Student: How does a binder grip a surface where acidic side chains crowd around a few greasy ones? That is the problem at this site on the phosphohistidine phosphatase SixA from Rhodospirillales.

Target: MTLYLVQHGDALGKAQDPERPLSDKGLRDVRTMASFLAESGVRPRRIIHSGKTRAMETAMLLYEGIGDGVVEEIDIGLSPNDPTGPLKDLAESWDADIMVVGHLPFMGRMVAHLLGAESGPAPVAFEPGSVACLQMVEDGNWRIQWMIRPSLLQTLRNGT

Starting design, a 74-residue minibinder: MRRKYKYFFQMKGYILLIERLGEGLPEIYKNQFRYFWSQMSEEEKRLAREYARMRKRENGSRFAELYDFVLSLR

A model of the two together, with the target as the first chain:
């Protein structure tokens, strides 16, 4: 079981647009990430999201590049301050790889929860458009396989 | 808060993003629309048709493939 935890791409502020769609930077970052993940063989069976415009757009762009399964809003709470237990239970019960698109601080707390570090600082430094890959080992123990921030990929593409 | 029309709002969001990208309607997005349609209530299907008709009137022929595809779903 592999779980991909995604912070939505950079989004407009409420003052710019109340729906807070992805910014042009967010679109570019997420599309670059989607291409990278597709080329690396990342193929989740489902991409689920919080239902916020920025999360849905991020999920759609990732799906465009990765291209298998379905994308949908899930009724489990993925809001910044929602409890992480329901998603952990889902991930441990599912017999397929899942990508989840949501928000901070939820994503950082979720990584901490999976690693058994509920009261510590967030173990990874998310930025908008980041993807963390965690794999369940035996008996619901989880390990980080990798975490990639869009700024790392921008360095590679922008080179000169 | 209960998401009474969650599949309609997802389809609406996809329509708006496809318009923003301006890159056509690849088969993978058509498959996603078919999935949403299969999950929709009859009220959601009605809303989706009305929304596609409204967008077609507003944007003319530029995205006709997109709107006509949504209107073709049964």
């Amino acid at each position: 079981m592999t779980l991909y935890l995604v912070q939505h791409g950079d989004a407009l502020g409420k003052a710019q647009d109340p729906e807070r769609p992805l910014s042009d930077k967010g679109l570019r970052d997420v599309r670059t990430m989607a291409s990278f993940l597709a080329e690396s063989g990342v193929r989740p069976r489902r991409i689920i999201h919080s239902g916020k415009t920025r999360a849905m757009e991020t999920a759609m762009l990732l799906y465009e590049g990765i291209g298998d399964g379905v994308v949908e809003e899930i009724d489990i709470g993925l809001s910044p301050n929602d409890p992480t237990g329901p998603l952990k239970d889902l991930a441990e019960s599912w017999d397929a790889d899942i990508m989840v698109v949501g928000h901070l601080p939820f994503m950082g707390r979720m990584v901490a929860h999976l690693l058994g570090a509920e009261s510590g600082p967030a173990p990874v430094a998310f930025e908008p458009g980041s993807v963390a890959c965690l794999q369940m080992v035996e008996d619901g123990n989880w390990r980080i396989q990798w975490m990639i921030r869009p700024s790392l990929l921008q360095t590679l593409r922008n080179g000169t | 808060m209960r998401r009474k029309y969650k599949y309609f709002f997802q389809m609406k969001g996809y329509i708006l993003l496809i318009e923003r990208l301006g890159e056509g309607l690849p088969e993978i997005y058509k498959n996603q629309f078919r999935y949403f349609w299969s999950q929709m209530s009859e009220e959601e299907k009605r809303l989706a048709r009305e929304y596609a008709r409204m967008r077609k009137r507003e944007n003319g022929s530029r995205f006709a493939e997109l709107y006509d595809f949504v209107l073709s779903l049964r």

Tutor: Burying nonpolar surface generally helps, but buried polar groups need partners to replace water. Here the target offers a helix bearing M60, L61 and Y63, a strand running from V70 to E73, and acids such as D24 and D75 nearby. All the structures and binding effects we discuss come from computation, not measurement.

Student: Binder R20, in the first helix, forms a salt bridge with target D24, hydrogen-bonds to the L22 backbone and lies against L27. Is R20E favourable or unfavourable for binding?

Tutor: Strongly unfavourable, by prediction. All three contacts go, and the glutamate sits near D24, probably turning attraction into repulsion. The starting sequence remains our working design.

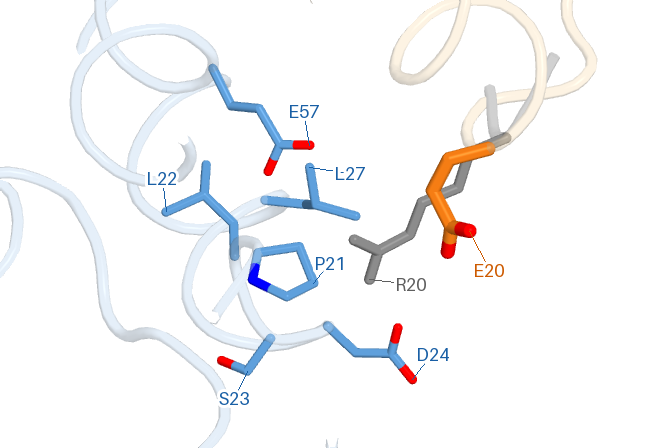
R20E near target L22, D24 and L27, with the old side chain gray, the new one orange and target residues blue. Each close-up shows one of several predicted models, with close polar atoms joined by dashes; the description keeps to bonds found in a majority of the models.

Student: Binder R2, in the opening loop, has no lasting contact with the target. Is the R2S mutant a stronger or a weaker binder?

Tutor: A stronger one in the prediction, so R2S joins the working design. The serine hydrogen-bonds to target D75, which a short side chain may reach more readily than a long, mobile one.

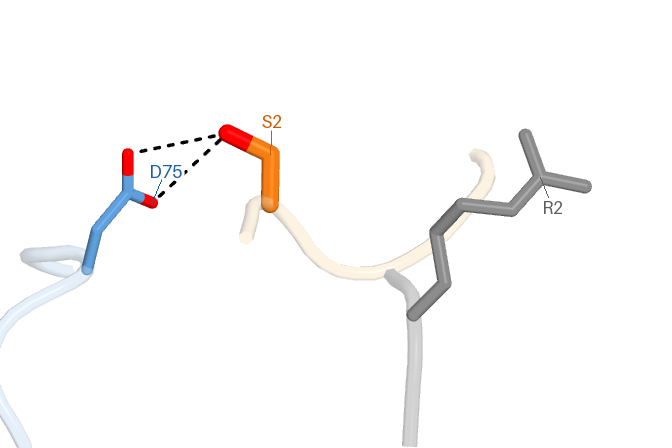
R2S beside target D75, with the old binder laid onto the new pose.

Student: Binder E23, in the loop between the helices, pairs with target R31 but sits near the like-charged E64. Does E23Y weaken binding?

Tutor: Yes, it is predicted to, and E23 stays. Tyrosine rests against target R31 and hydrogen-bonds to it, but the lost salt bridge apparently outweighs any relief from repulsion.

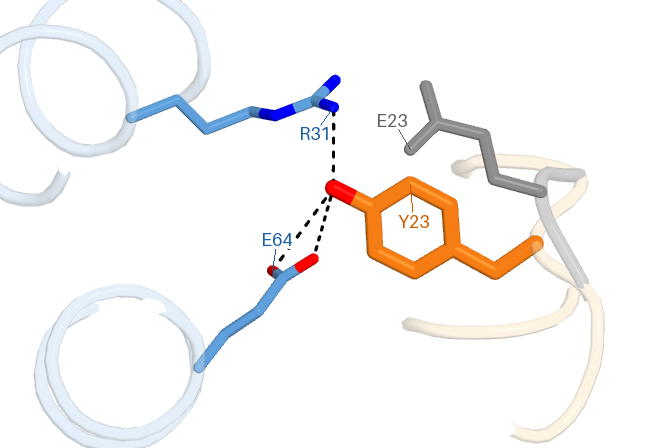
E23Y with target R31 and E64.

Student: The binder's own position 31 is an asparagine in the second helix, with no steady partner. After N31R, does the binder attach better?

Tutor: No, it is expected to attach about as before. The arginine only grazes target Y63, presumably too little to matter, and the working design is unchanged.

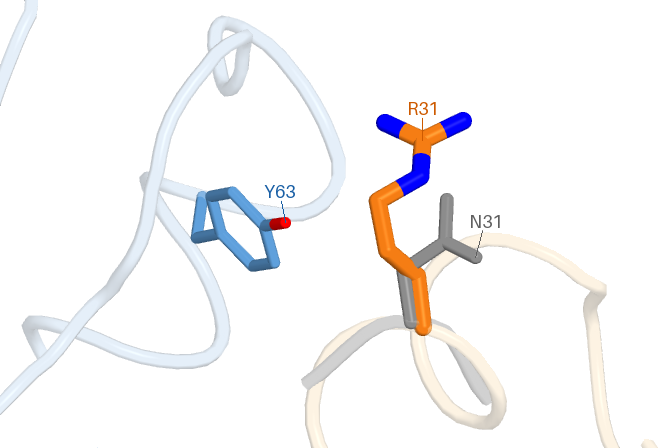
N31R near target Y63.

Student: Binder I28, in that same helix, sits against target Y63 and G67. Is I28T favourable or unfavourable?

Tutor: Neither; it looks neutral in the prediction. Threonine just brushes Y63 and E64, suggesting that full nonpolar bulk is dispensable here. We keep I28.

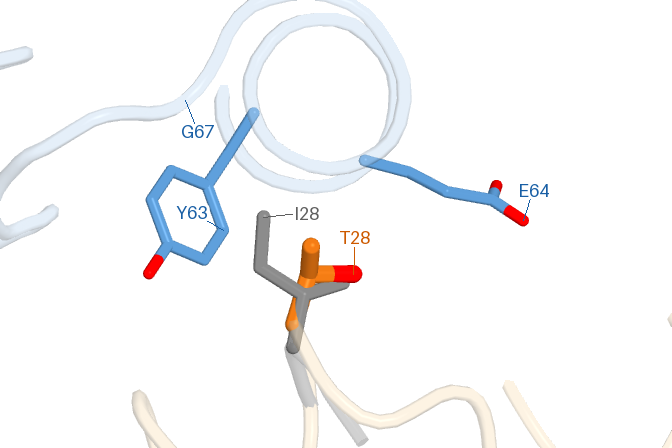
I28T with target Y63, E64 and G67.

Student: Take L21R, I28R and Y35R together. Binder L21 lightly touches target R31 and L61, I28 meets Y63 and G67, and Y35 lies over V70 and E72, hydrogen-bonding to the latter. Stronger or weaker?

Tutor: Far weaker, by prediction, and the mutant is dropped. It cannot be placed reliably on the target, so there are no new contacts to interpret. Putting charges in place of so much nonpolar surface may be the cause, but no single mutation can be blamed.

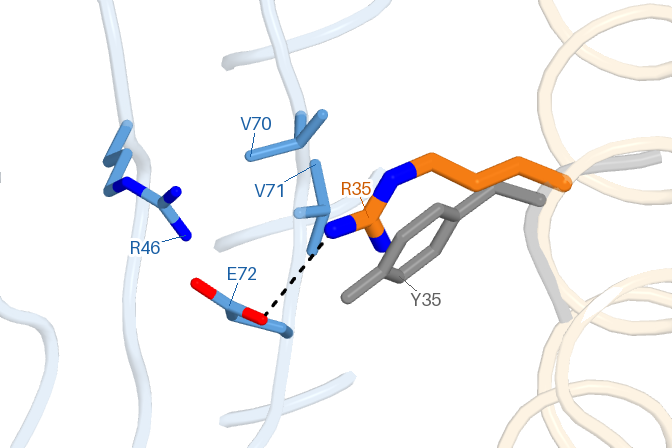
Y35R with target V70, V71 and E72.

Student: Binder Y14, in the first helix, rests on target M60. Does Y14L make a weaker binder?

Tutor: Not weaker; it is computed to be stronger, and L14 is carried forward. Leucine keeps the M60 contact, while binder Q32 and F36 now reach that methionine too. The smaller side chain probably lets its neighbours close in.

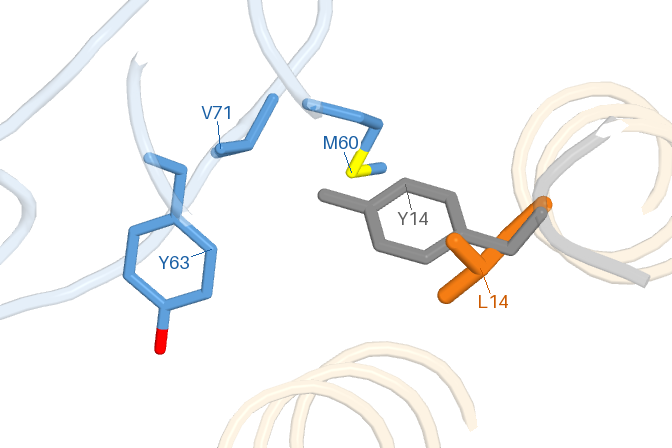
Y14L with target M60, Y63 and V71.

Student: Now Q10L, L21F and F36I. Binder Q10 nestles against target H49, E72 and E73, hydrogen-bonding to H49 and the E73 backbone. L21 contacts target R31 and L61, and F36 contacts M60. Does this mutant attach better?

Tutor: No, it is predicted to attach far less well, and we discard it. The pose shifts: L10 meets target M56, F21 skims R31, L61 and E64, and I36 has no stable contact. Binder K6 and Y7 also lose their hydrogen bonds to the strand. Leucine cannot replace glutamine's hydrogen bonds, which may contribute, though the other mutations could too.

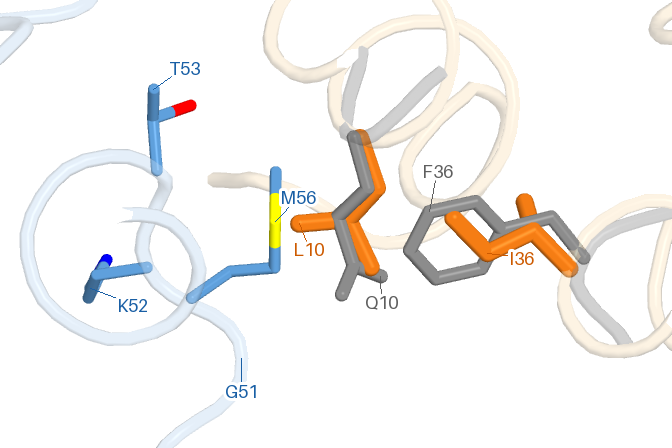
Q10L and F36I near target G51, K52, T53 and M56, with the old binder laid onto the new pose.

Student: What about F9E, Q10E and I18L? Binder Q10 has those same strand contacts, while F9 and I18 make no persistent ones. Favourable or unfavourable?

Tutor: Neither, as modelled, so none is adopted. E9 and L18 remain out of contact. E10 keeps the hydrogen bonds to target H49 and the E73 backbone, despite the like charge of E73. Preserving those bonds may be why this combination is tolerated.

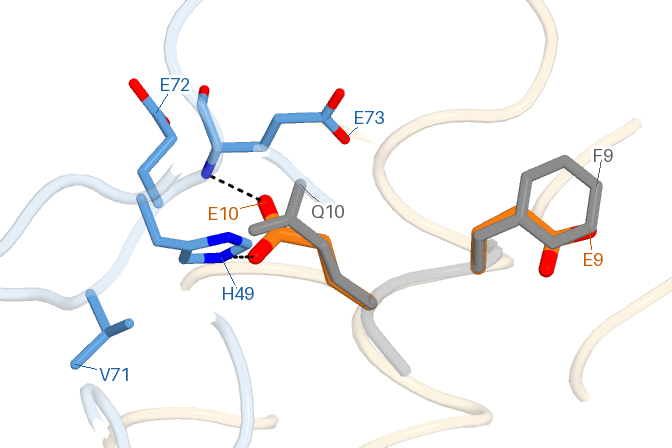
Q10E and F9E near target H49, E72 and E73.

Student: Next come F9L, Y29F and N31R. Binder F9 and N31 lack steady contacts, while Y29 leans on target E64 and hydrogen-bonds to the M60 backbone. Stronger or weaker?

Tutor: Stronger, by prediction, and all three enter the working design. L9 brushes target M56, and F29 lies against Y63 and E64. Binder R31 hydrogen-bonds to Y63 and forms a salt bridge with D68, while the binder's I28 backbone gains a hydrogen bond to Y63. A snugger fit around that tyrosine is a plausible reason. N31R alone looked neutral on an earlier design, so its value may depend on its surroundings, and we cannot divide the credit.

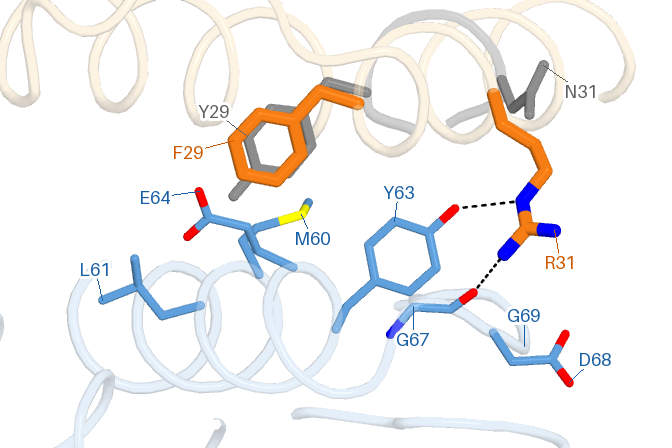
Y29F and N31R with target M60, Y63, E64 and D68.

Student: Consider R3Q, R20H and Y35L. Binder R3 has a salt bridge with target E73 and a hydrogen bond to the G51 backbone. R20 engages L22, D24 and L27, and Y35 engages V70 and E72. Is this a weaker binder?

Tutor: Yes, much weaker in the prediction, with no trustworthy pose, so it is set aside. Removing arginines that pair with target acids could explain it, consistent with R20E, but the tyrosine's hydroxyl disappears as well and the effects cannot be separated.

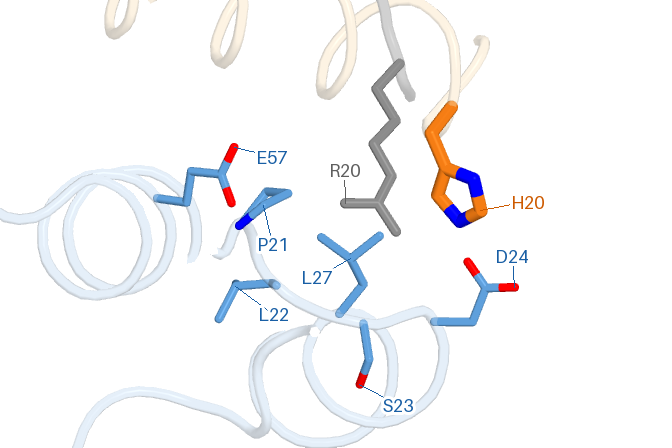
R20H near target L22, D24 and L27.

Student: Binder I28 now touches target Y63, E64 and G67, with its backbone bonded to Y63. Does I28L attach better?

Tutor: No, it is expected to attach less well, so isoleucine stays. Leucine loses only the G67 contact, yet threonine lost that too without apparent cost, so the contacts do not explain it. Perhaps branching next to the backbone, which isoleucine and threonine share, suits this spot.

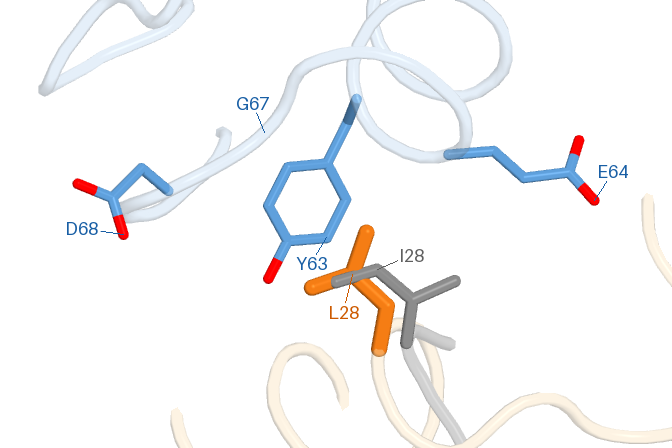
I28L with target Y63, E64, G67 and D68.

Student: Binder F29 lies against target Y63 and E64. Is F29L favourable or unfavourable?

Tutor: Neither; the predicted binding is about the same, and F29 is retained. Leucine covers both residues too, so an aromatic ring seems unnecessary.

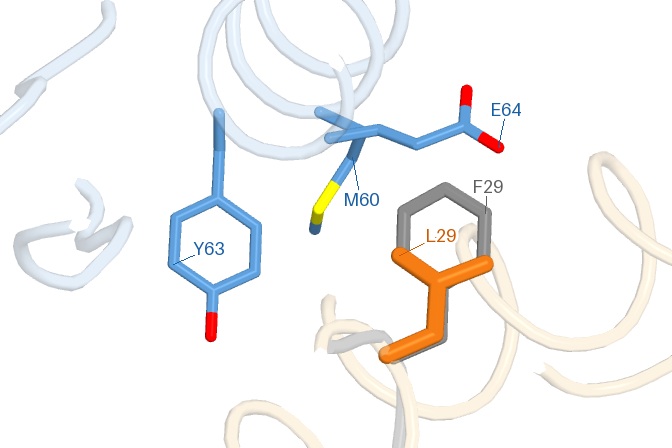
F29L with target M60, Y63 and E64.

Student: Binder Q32, in the second helix, touches target Y63 and V71 and hydrogen-bonds to the V71 backbone. Is Q32D stronger or weaker?

Tutor: Far weaker, as computed, and Q32 stays. Aspartate still touches Y63 but loses V71, and binder I28 and F29 lose interactions with Y63. The shorter side chain has no amide to donate a hydrogen bond and brings negative charge to an acidic surface, either of which could be costly.

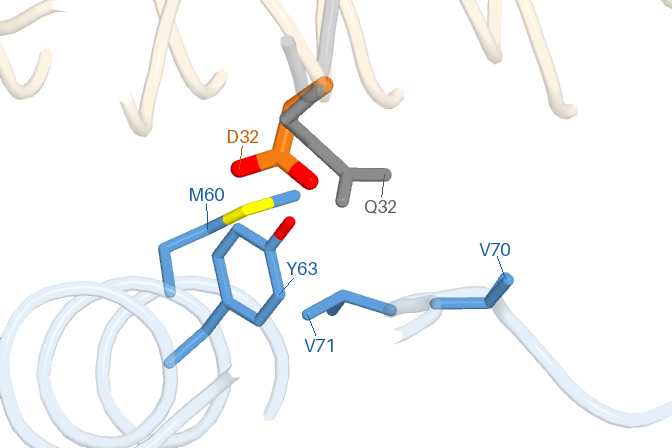
Q32D with target Y63, V70 and V71.

Student: Binder L17, in the first helix, sits against target E57, M60 and L61. Does L17R weaken binding?

Tutor: Yes, greatly, according to the prediction, so we keep leucine. Arginine forms a salt bridge with E57 and touches L27, but leaves M60 and L61. Binder K6 and Y7 lose hydrogen bonds to the strand as well. A new charge pair seems poor compensation for uncovering that greasy patch.

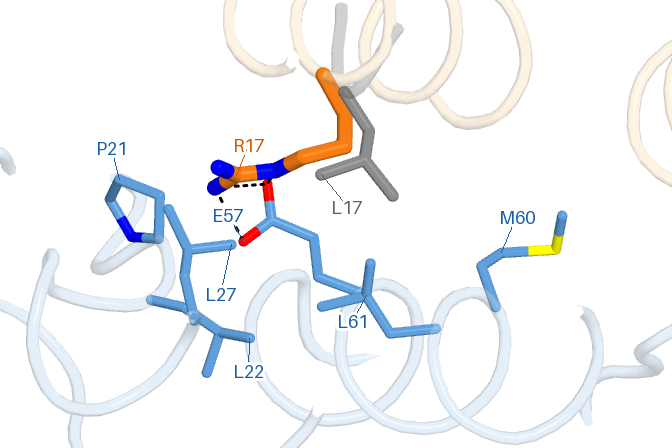
L17R with target L27, E57, M60 and L61.

Student: Binder L21 currently rests against target R31. After L21W, does the binder attach better?

Tutor: No, it is modelled to attach much less well, and L21 remains. Tryptophan contacts target L27 instead, while binder R20 loses both L27 and its salt bridge with D24. The large ring probably crowds the arginine out.

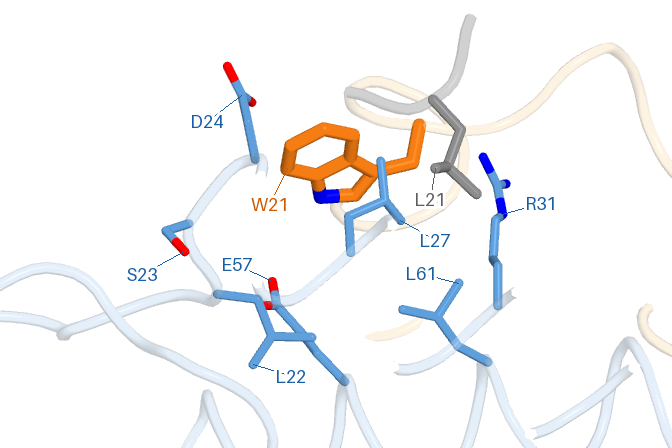
L21W with target D24, L27 and R31.

Student: Return to binder F29, lying against target Y63 and E64. Is F29A favourable or unfavourable?

Tutor: Very unfavourable, by prediction, so it is not kept. Alanine makes no lasting contact, and binder I28 loses its hydrogen bond to Y63 and its contact with G67. Since leucine was tolerated, this position appears to need nonpolar bulk, which may also help seat its neighbour.

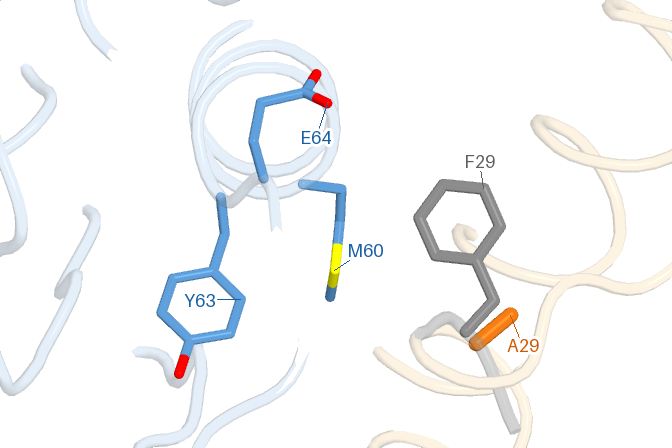
F29A with target M60, Y63 and E64.

Student: Which design comes out best overall?

Tutor: The working design carrying R2S, F9L, Y14L, Y29F and N31R. It is predicted to bind far better than the start, with a confidently modelled interface.

Final design: MSRKYKYFLQMKGLILLIERLGEGLPEIFKRQFRYFWSQMSEEEKRLAREYARMRKRENGSRFAELYDFVLSLR

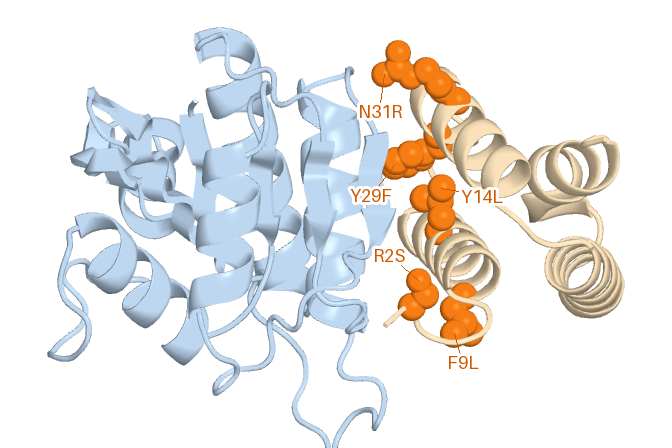
The final complex, with the target pale blue, the binder pale orange and side chains that differ from the start as orange spheres.

Student: So what does this target want from a binder?

Tutor: The predictions favor a well-fitted nonpolar centre with matched polar groups around it. That means leucines at binder positions 14 and 17 over target M60, phenylalanine or leucine at 29 against Y63 and E64, and a side chain branched like isoleucine at 28.

Around these, they favor binder Q32 bonding to the target's V71 backbone, R20 pairing with D24, E23 with target R31, and S2 reaching D75. Binder R3, K6, Y7, Q10 and Y35 line the acidic strand, and binder R31 meets D68, although the evidence for each of these individually is thinner.

They disfavor acids at binder positions 20 and 32, arginine at 17, a bulky tryptophan at 21, and shrinking 29 to alanine. A new contact is unlikely to pay if it displaces the ones that already hold the helices in place.